# Sequence changes in an antibody Fv against a bacterial 1,4-alpha-glucan branching enzyme

The target was a bacterial 1,4-alpha-glucan branching enzyme, an enzyme that introduces branches into glycogen; the chain used may be one domain of it. The binder was an antibody Fv. Nothing here was measured in the laboratory: structures and binding effects alike are computational predictions.

Target sequence: MATKTKHTSQTTTDHEEIRKWAEERGAKPACVRGTGAKHDVGMLRLDFPGYTGEDKLEPISWEDWFEKFDERKLALVYQEQTADGEKSNFNKLISRED

Starting design: VH: DVQLQESGPSLVKPSQTLSLTCSVTGDAARVLYLSWIRKFPGNRLEYMGYVFKAGYTKYNPSLKSRISITRDTSKNQYYLDLNSVTTEDTATYYCANISRGYWGQGTLVTVSA VL: DIVLTQSPATLSVTPGNSVSLSCRASQSIDKLLHWYQQKSHESPRLLIKYADQLESGIPSRFRGRGRGTRFRLSINSVETEDFGMYFCQQVYQLPYTFGGGTKLEIK

Predicted starting complex, target first:
Amino acid sequence: MATKTKHTSQTTTDHEEIRKWAEERGAKPACVRGTGAKHDVGMLRLDFPGYTGEDKLEPISWEDWFEKFDERKLALVYQEQTADGEKSNFNKLISRED
Amino acid sequence: DVQLQESGPSLVKPSQTLSLTCSVTGDAARVLYLSWIRKFPGNRLEYMGYVFKAGYTKYNPSLKSRISITRDTSKNQYYLDLNSVTTEDTATYYCANISRGYWGQGTLVTVSA
Amino acid sequence: DIVLTQSPATLSVTPGNSVSLSCRASQSIDKLLHWYQQKSHESPRLLIKYADQLESGIPSRFRGRGRGTRFRLSINSVETEDFGMYFCQQVYQLPYTFGGGTKLEIK
């Protein structure tokens, strides 16, 4: 029987829950540069302090981020804490239909 | 395309509630959130707040105790209520979708005794 | 609140000449700045999103640039239809404040 705790993944589509979780970790809403079009921001990302990934990120507003999130029927899989009890930055965008 | 249109009274007395409707026609599914913005005499624009289609709202803190933004998804309508108005609330009121650049034509509301 | 300061307040230009309008933010807003045109008796018209992304249907003579606290809107070869008010708006944090505007008028 699975028990949802702070060190296991949770899934949400709630904008306020996502915004609060991200902002508590200093994350900013972003997209991957070069993956967008007119009226369609690029692939969504959350840009955490210390990001060193290969993709170049462009900042966007939370409103554009959430508009694409809902339009693409995404959900956020996230974790509150690591097994050691520290804040986790683990997150993944998945389709609501998966 | 999407069309936005504000409607409501053009004259409101002080201490009353200003109530406006934004009607969305055309491809209304493209309007995922709706903002209210007002323009005062002298060309100063003020962002008032928004509602997302799921019902989440965010308001300008300067208006937080007086403002309510709501929606009726079955009618494709959005509503602004601003309580306890004064003459300083005289402005042209717009509904807009900022993300896609859709704006209504605006409606002038005068607050006068 | 993030204050956006637009300058000049009024800019007089002869059609055919080029102009540049300034918007300065009281803190860094990265590229999260939009530009609008508003003519008399009309609603605002979105020209540019995110400092430099030209909206569909907007003439290519309009160009935006900037990041951080300093932003500019350029209009190459101003046409008579371009006269009116220009506003910047930040979408970095609520409330999404506007600048005070620049009036572009015929010289």

Binder residues carry the prefix H: (heavy chain) or L: (light chain); residues without a prefix belong to the target. Numbering runs sequentially along each chain and does not follow an antibody scheme.

The modelled site centred on an acidic helix containing E63, D64, E67 and E71, flanked by the segment E58 to S61 and by H15 and E16. In the starting design, the heavy chain covered the helix through H:L32, H:Y33, H:N97, H:S99 and H:R100, while H:F52, H:Y56 and H:K58 reached H15 and E16. The light chain held the E58 to S61 segment, chiefly through L:K31, L:L32 and L:Y50. Each trial below was compared with the incumbent, the best design up to that point.

## 1. Trial 1: L:L54→I and L:E55→I

Both mutations lay in CDR-L2. L:L54 had no lasting contact with the target, and L:E55 only grazed H39. The double mutant was expected to bind about as well as the incumbent, which was retained. L:I55 now packed against H39, as did L:S56, but the salt bridge from L:K31 to E58 was lost. The added nonpolar contact may have offset the missing charge pair.

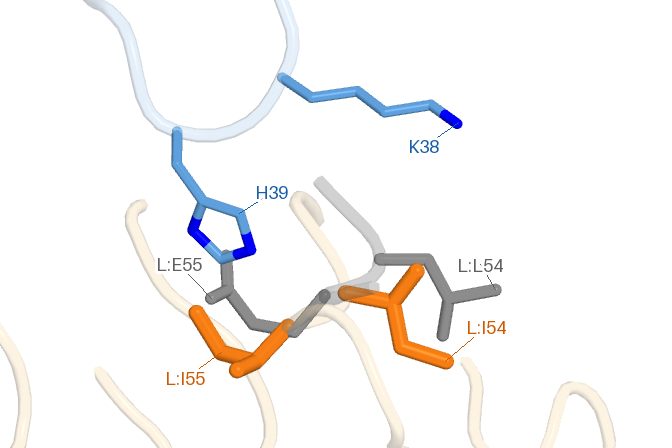
Close-up of L:L54→I and L:E55→I with target residues K38 and H39; the old side chains are gray, the new ones orange and the target's residues blue. Throughout, dashed lines are the polar contacts of just the one model drawn; the text counts only contacts that most of the models share.

## 2. Trial 2: H:Y50→E

H:Y50, in CDR-H2, made only light contact with R19 and E63. With glutamate in its place, the design was expected to be a much weaker binder, and the incumbent stayed. The model gave no placement reliable enough for reading new contacts. A likely factor is that the mutation removed an aromatic ring and brought a negative charge near E63.

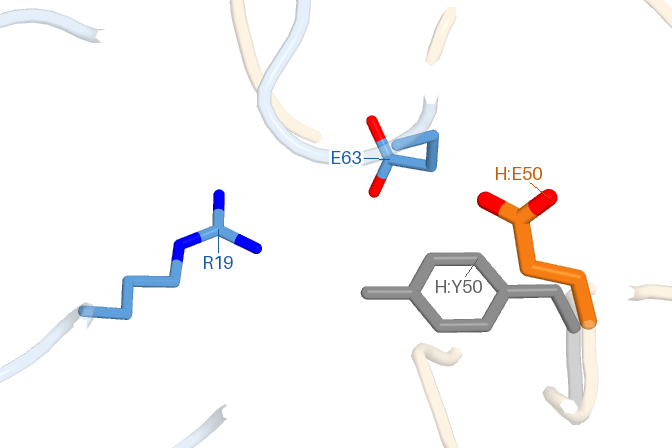
Close-up of H:Y50→E, with the variant laid onto the earlier design's pose, and target residues R19 and E63.

## 3. Trial 3: H:L32→N and H:K58→Y

H:L32, in CDR-H1, packed against E67, and H:K58, in CDR-H2, formed a salt bridge with E16. Together the two mutations were predicted to leave binding essentially unchanged, so the incumbent was kept. H:N32 still packed against E67 and added a hydrogen bond to it, whereas H:Y58 found no lasting contact. L:S56 also lost its packing on K38. The polar contact gained at E67 may have compensated for the lost salt bridge.

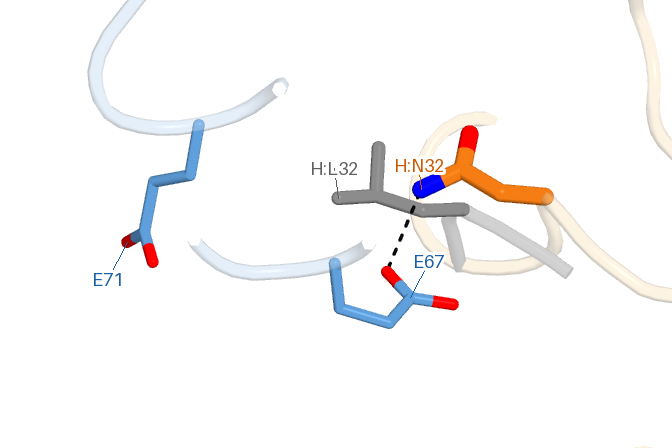
Close-up of H:L32→N with target residues E67 and E71.

## 4. Trial 4: L:Y50→R

L:Y50, in CDR-L2, was one of the busiest light-chain residues: it packed against I60 and D64 and hydrogen-bonded to D64, to S61 and to the backbone of S61. The arginine variant was expected to be a far weaker binder and was not adopted. Its modelled position was too uncertain to interpret. Arginine could in principle pair with D64, so charge alone does not account for the fall; loss of the tyrosine's combined packing and hydrogen bonding is the likelier reason.

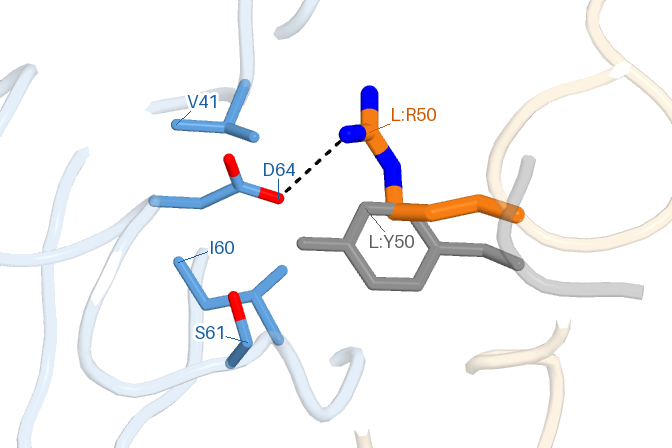
Close-up of L:Y50→R with target residues V41, I60, S61 and D64.

## 5. Trial 5: H:Y56→H

H:Y56, in CDR-H2, packed against E16. Replaced by histidine, it gave a design expected to be a much stronger binder, which became the incumbent. H:H56 packed against H15 instead. Elsewhere, H:L32 gained a backbone hydrogen bond to E67 and packing on E71, and H:F52 gained packing on E67. Three contacts disappeared: the hydrogen bonds from H:S99 to D64 and from L:Y92 to K28, and the packing of L:Y50 on D64. The smaller side chain may simply have suited this spot better.

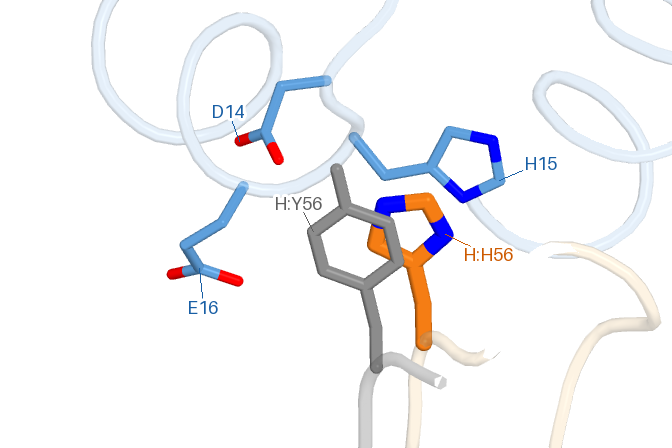
Close-up of H:Y56→H with target residues D14, H15 and E16.

## 6. Trial 6: H:L32→K and L:L94→F

In the new incumbent, H:L32 packed against E67, D70 and E71, and its backbone hydrogen-bonded to E67. L:L94, in CDR-L3, had no lasting contact. The pair of mutations was expected to make a weaker binder, and the incumbent stood. H:K32 packed only against E67, and L:F94 still touched nothing. The salt bridge from H:R30 to E71 and the hydrogen bond from H:N97 to E67 were lost, despite new contacts from H:Y50 and H:K58 to R19 and from H:S99 to D64. Lysine's positive charge should have suited these acids, so the reduced packing is a more plausible cause, though this trial could not separate the two mutations.

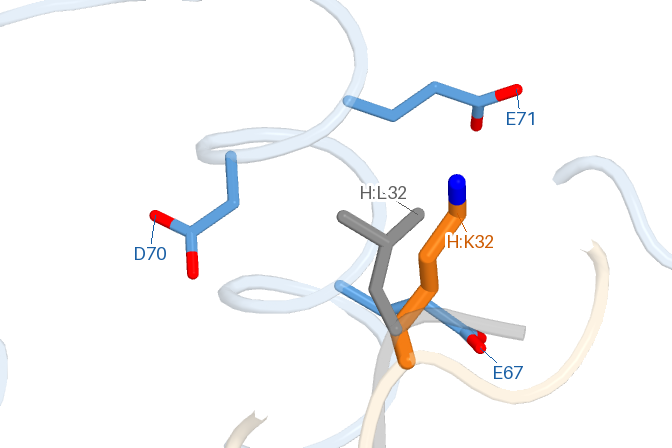
Close-up of H:L32→K with target residues E67, D70 and E71.

## 7. Trial 7: H:Y50→W

H:Y50 now both packed against E63 and hydrogen-bonded to it. Tryptophan was predicted to weaken binding severely, and the mutation was dropped. H:W50 only brushed E63; H:R100 lost its contacts with H39, and L:K31 its salt bridge with E58. Tryptophan kept an aromatic character but was bulkier, which suggests that the size of the tyrosine mattered here as well as its ring.

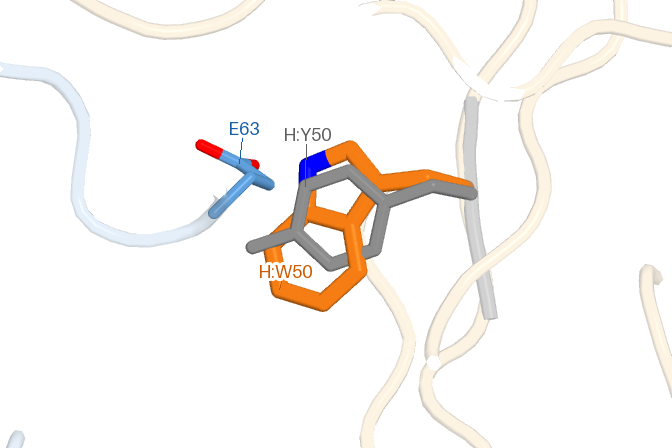
Close-up of H:Y50→W, with the old binder laid onto the new pose, and target residue E63.

## 8. Trial 8: H:Y33→F

H:Y33, in CDR-H1, packed against E63 and E67. Removing its hydroxyl was expected to make little difference, and the incumbent remained in place. H:F33 packed against the same two residues, so the ring probably supplied most of what this position offered.

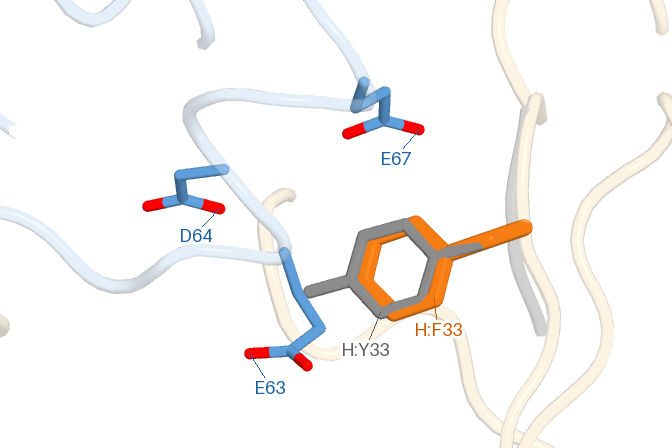
Close-up of H:Y33→F with target residues E63, D64 and E67.

## 9. Trial 9: L:Y92→P

L:Y92, in CDR-L3, had only a slight contact with K28. The proline variant was predicted to be on a par with the incumbent, which was not replaced. L:P92 had no lasting contact, consistent with the tyrosine having contributed little.

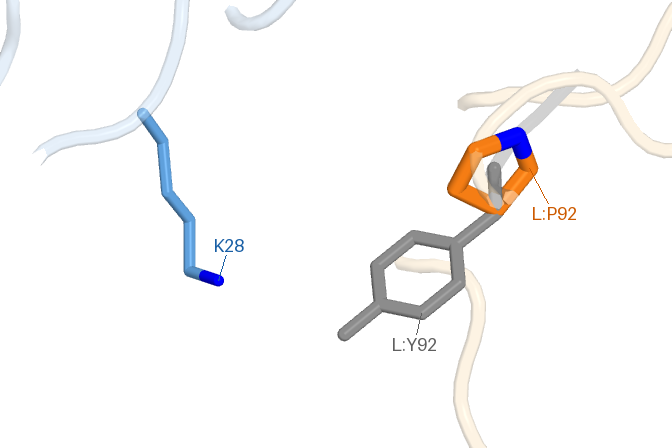
Close-up of L:Y92→P with target residue K28.

## 10. Trial 10: H:H56→S

The histidine introduced at H:56 packed against H15. Its replacement by serine was expected to yield a stronger binder, and this design became the incumbent. H:S56 still packed against H15, and H:Y50 gained a hydrogen bond to R19. A small side chain again appeared to suit the position.

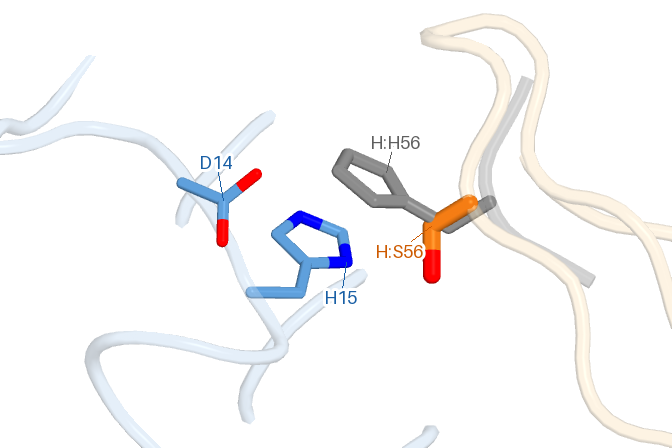
Close-up of H:H56→S with target residues D14 and H15.

## 11. Trial 11: L:Q53→R

L:Q53, in CDR-L2, made no lasting contact. With arginine there, predicted binding was about level, and the mutation was not carried forward. L:R53 came only marginally near C31 and E58. Its charge was opposite to that of E58, but so slight a contact would be expected to add little.

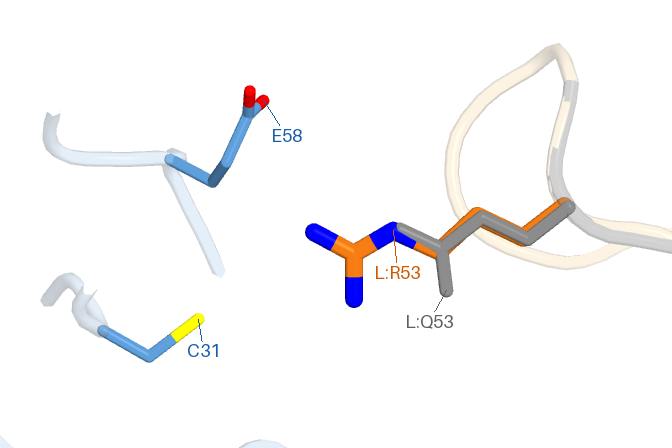
Close-up of L:Q53→R with target residues C31 and E58.

## 12. Trial 12: H:F52→W and L:Y50→K

H:F52, in CDR-H2, packed against H15, E63, F66 and E67. L:Y50 packed against I60 and hydrogen-bonded to D64, S61 and the S61 backbone. The double mutant was expected to be a far weaker binder, leaving the incumbent unchanged. H:W52 packed against the same four residues, and L:K50 formed a salt bridge with E58. However, H:L32 lost its backbone hydrogen bond to E67, H:Y33 its packing on E67, and H:Y50 its hydrogen bond to E63. Loss of the tyrosine at L:50 is a reasonable suspect, given trial 4, but the effect of H:F52→W remains unresolved.

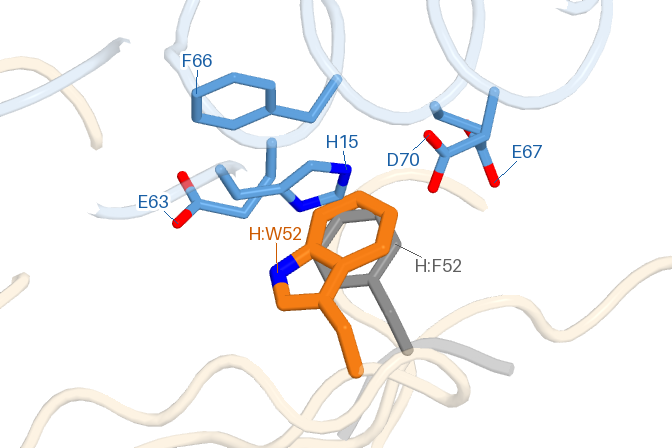
Close-up of H:F52→W with target residues H15, E63, F66, E67 and D70.

## 13. Trial 13: L:L94→F

This mutation, previously paired with H:L32→K, was now tried alone on a later incumbent. L:L94 again had no lasting contact. No clear change in binding was predicted, and the incumbent held. L:F94 also touched nothing, while H:K58 exchanged its salt bridge with E16 for packing on R19, and H:S99 gained a hydrogen bond to D64. The result points towards H:L32→K as the likelier source of the loss in trial 6.

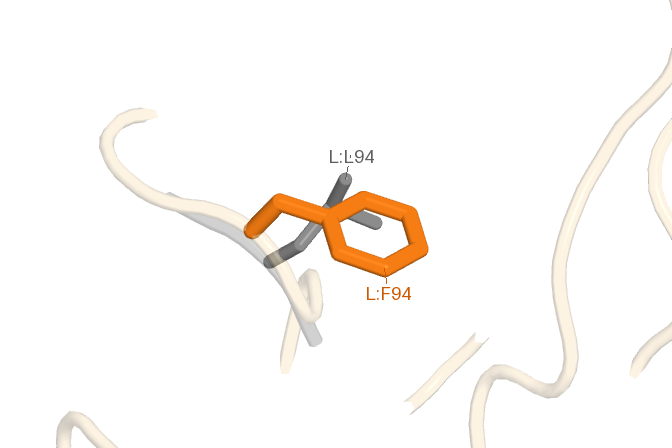
Close-up of L:L94→F, with no target residue close enough to be drawn.

## 14. Trial 14: H:L32→D

H:L32 packed against E67, D70 and E71 and made its backbone hydrogen bond to E67. Aspartate was expected to produce a much weaker binder and was rejected. H:D32 kept only packing on E67, where it also placed like charges close together. Repulsion, added to the lost packing, probably explains the result.

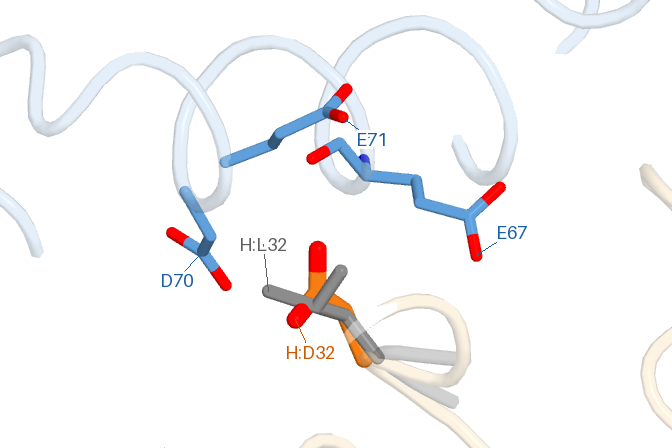
Close-up of H:L32→D with target residues E67, D70 and E71.

## 15. Trial 15: H:K58→R and L:Q53→R

H:K58 formed a salt bridge with E16 but also lay near the like-charged R19; L:Q53 had no lasting contact. Together, the mutations were expected to give a stronger binder, and the design was adopted. H:R58 packed against R19, still with like charges close, and the E16 salt bridge was gone. L:R53 only skimmed V41 and E58. Because L:Q53→R alone had made no clear difference against the same incumbent, H:K58→R was the likelier contributor, but the contacts do not explain why.

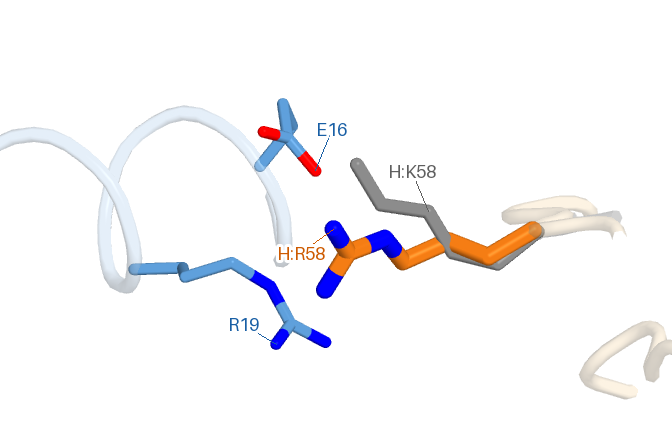
Close-up of H:K58→R with target residues E16 and R19.

## The final design

The design from trial 15 was the overall best and was expected to be a much stronger binder than the starting design. It carried three differences: H:Y56→S, H:K58→R and L:Q53→R.

Final design: VH: DVQLQESGPSLVKPSQTLSLTCSVTGDAARVLYLSWIRKFPGNRLEYMGYVFKAGSTRYNPSLKSRISITRDTSKNQYYLDLNSVTTEDTATYYCANISRGYWGQGTLVTVSA VL: DIVLTQSPATLSVTPGNSVSLSCRASQSIDKLLHWYQQKSHESPRLLIKYADRLESGIPSRFRGRGRGTRFRLSINSVETEDFGMYFCQQVYQLPYTFGGGTKLEIK

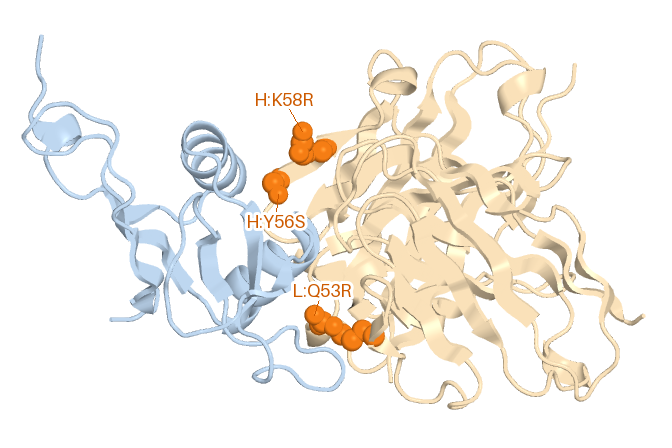
The whole final complex, with the target in pale blue, the binder in pale orange and the side chains that differ from the start as orange spheres.

## What this target wants from a binder

The predictions favored a heavy chain that covers the acidic helix with a mixture of packing, hydrogen bonds and positive charge. Tyrosine was preferred at H:50, where both glutamate and tryptophan were costly. At H:33 an aromatic ring appeared sufficient. Leucine was the safest choice at H:32: aspartate was strongly disfavored and lysine probably so, while asparagine was tolerated only in a pair of mutations in the starting background. H:R100, never varied, paired with E67 and E71 in the final model.

A small side chain was favored at H:56, beside H15, with serine ahead of histidine and histidine ahead of tyrosine. Arginine at H:58 looked favorable, though it was tested only alongside L:Q53→R and its benefit remains unexplained.

On the light chain, L:Y50 appeared central, packing against I60 and hydrogen-bonding to S61 and D64. Arginine there was strongly disfavored, and lysine fared no better in a double mutant, so a positive charge was no substitute for tyrosine. L:K31 and L:K49 supplied charge opposite E58 and D64, but neither was varied. Changes at L:53, L:92 and L:94, where contact was slight or absent, made little predicted difference on their own. The predictions therefore advise against adding negative charge beside the helix, enlarging H:50 or replacing L:Y50 for the sake of charge.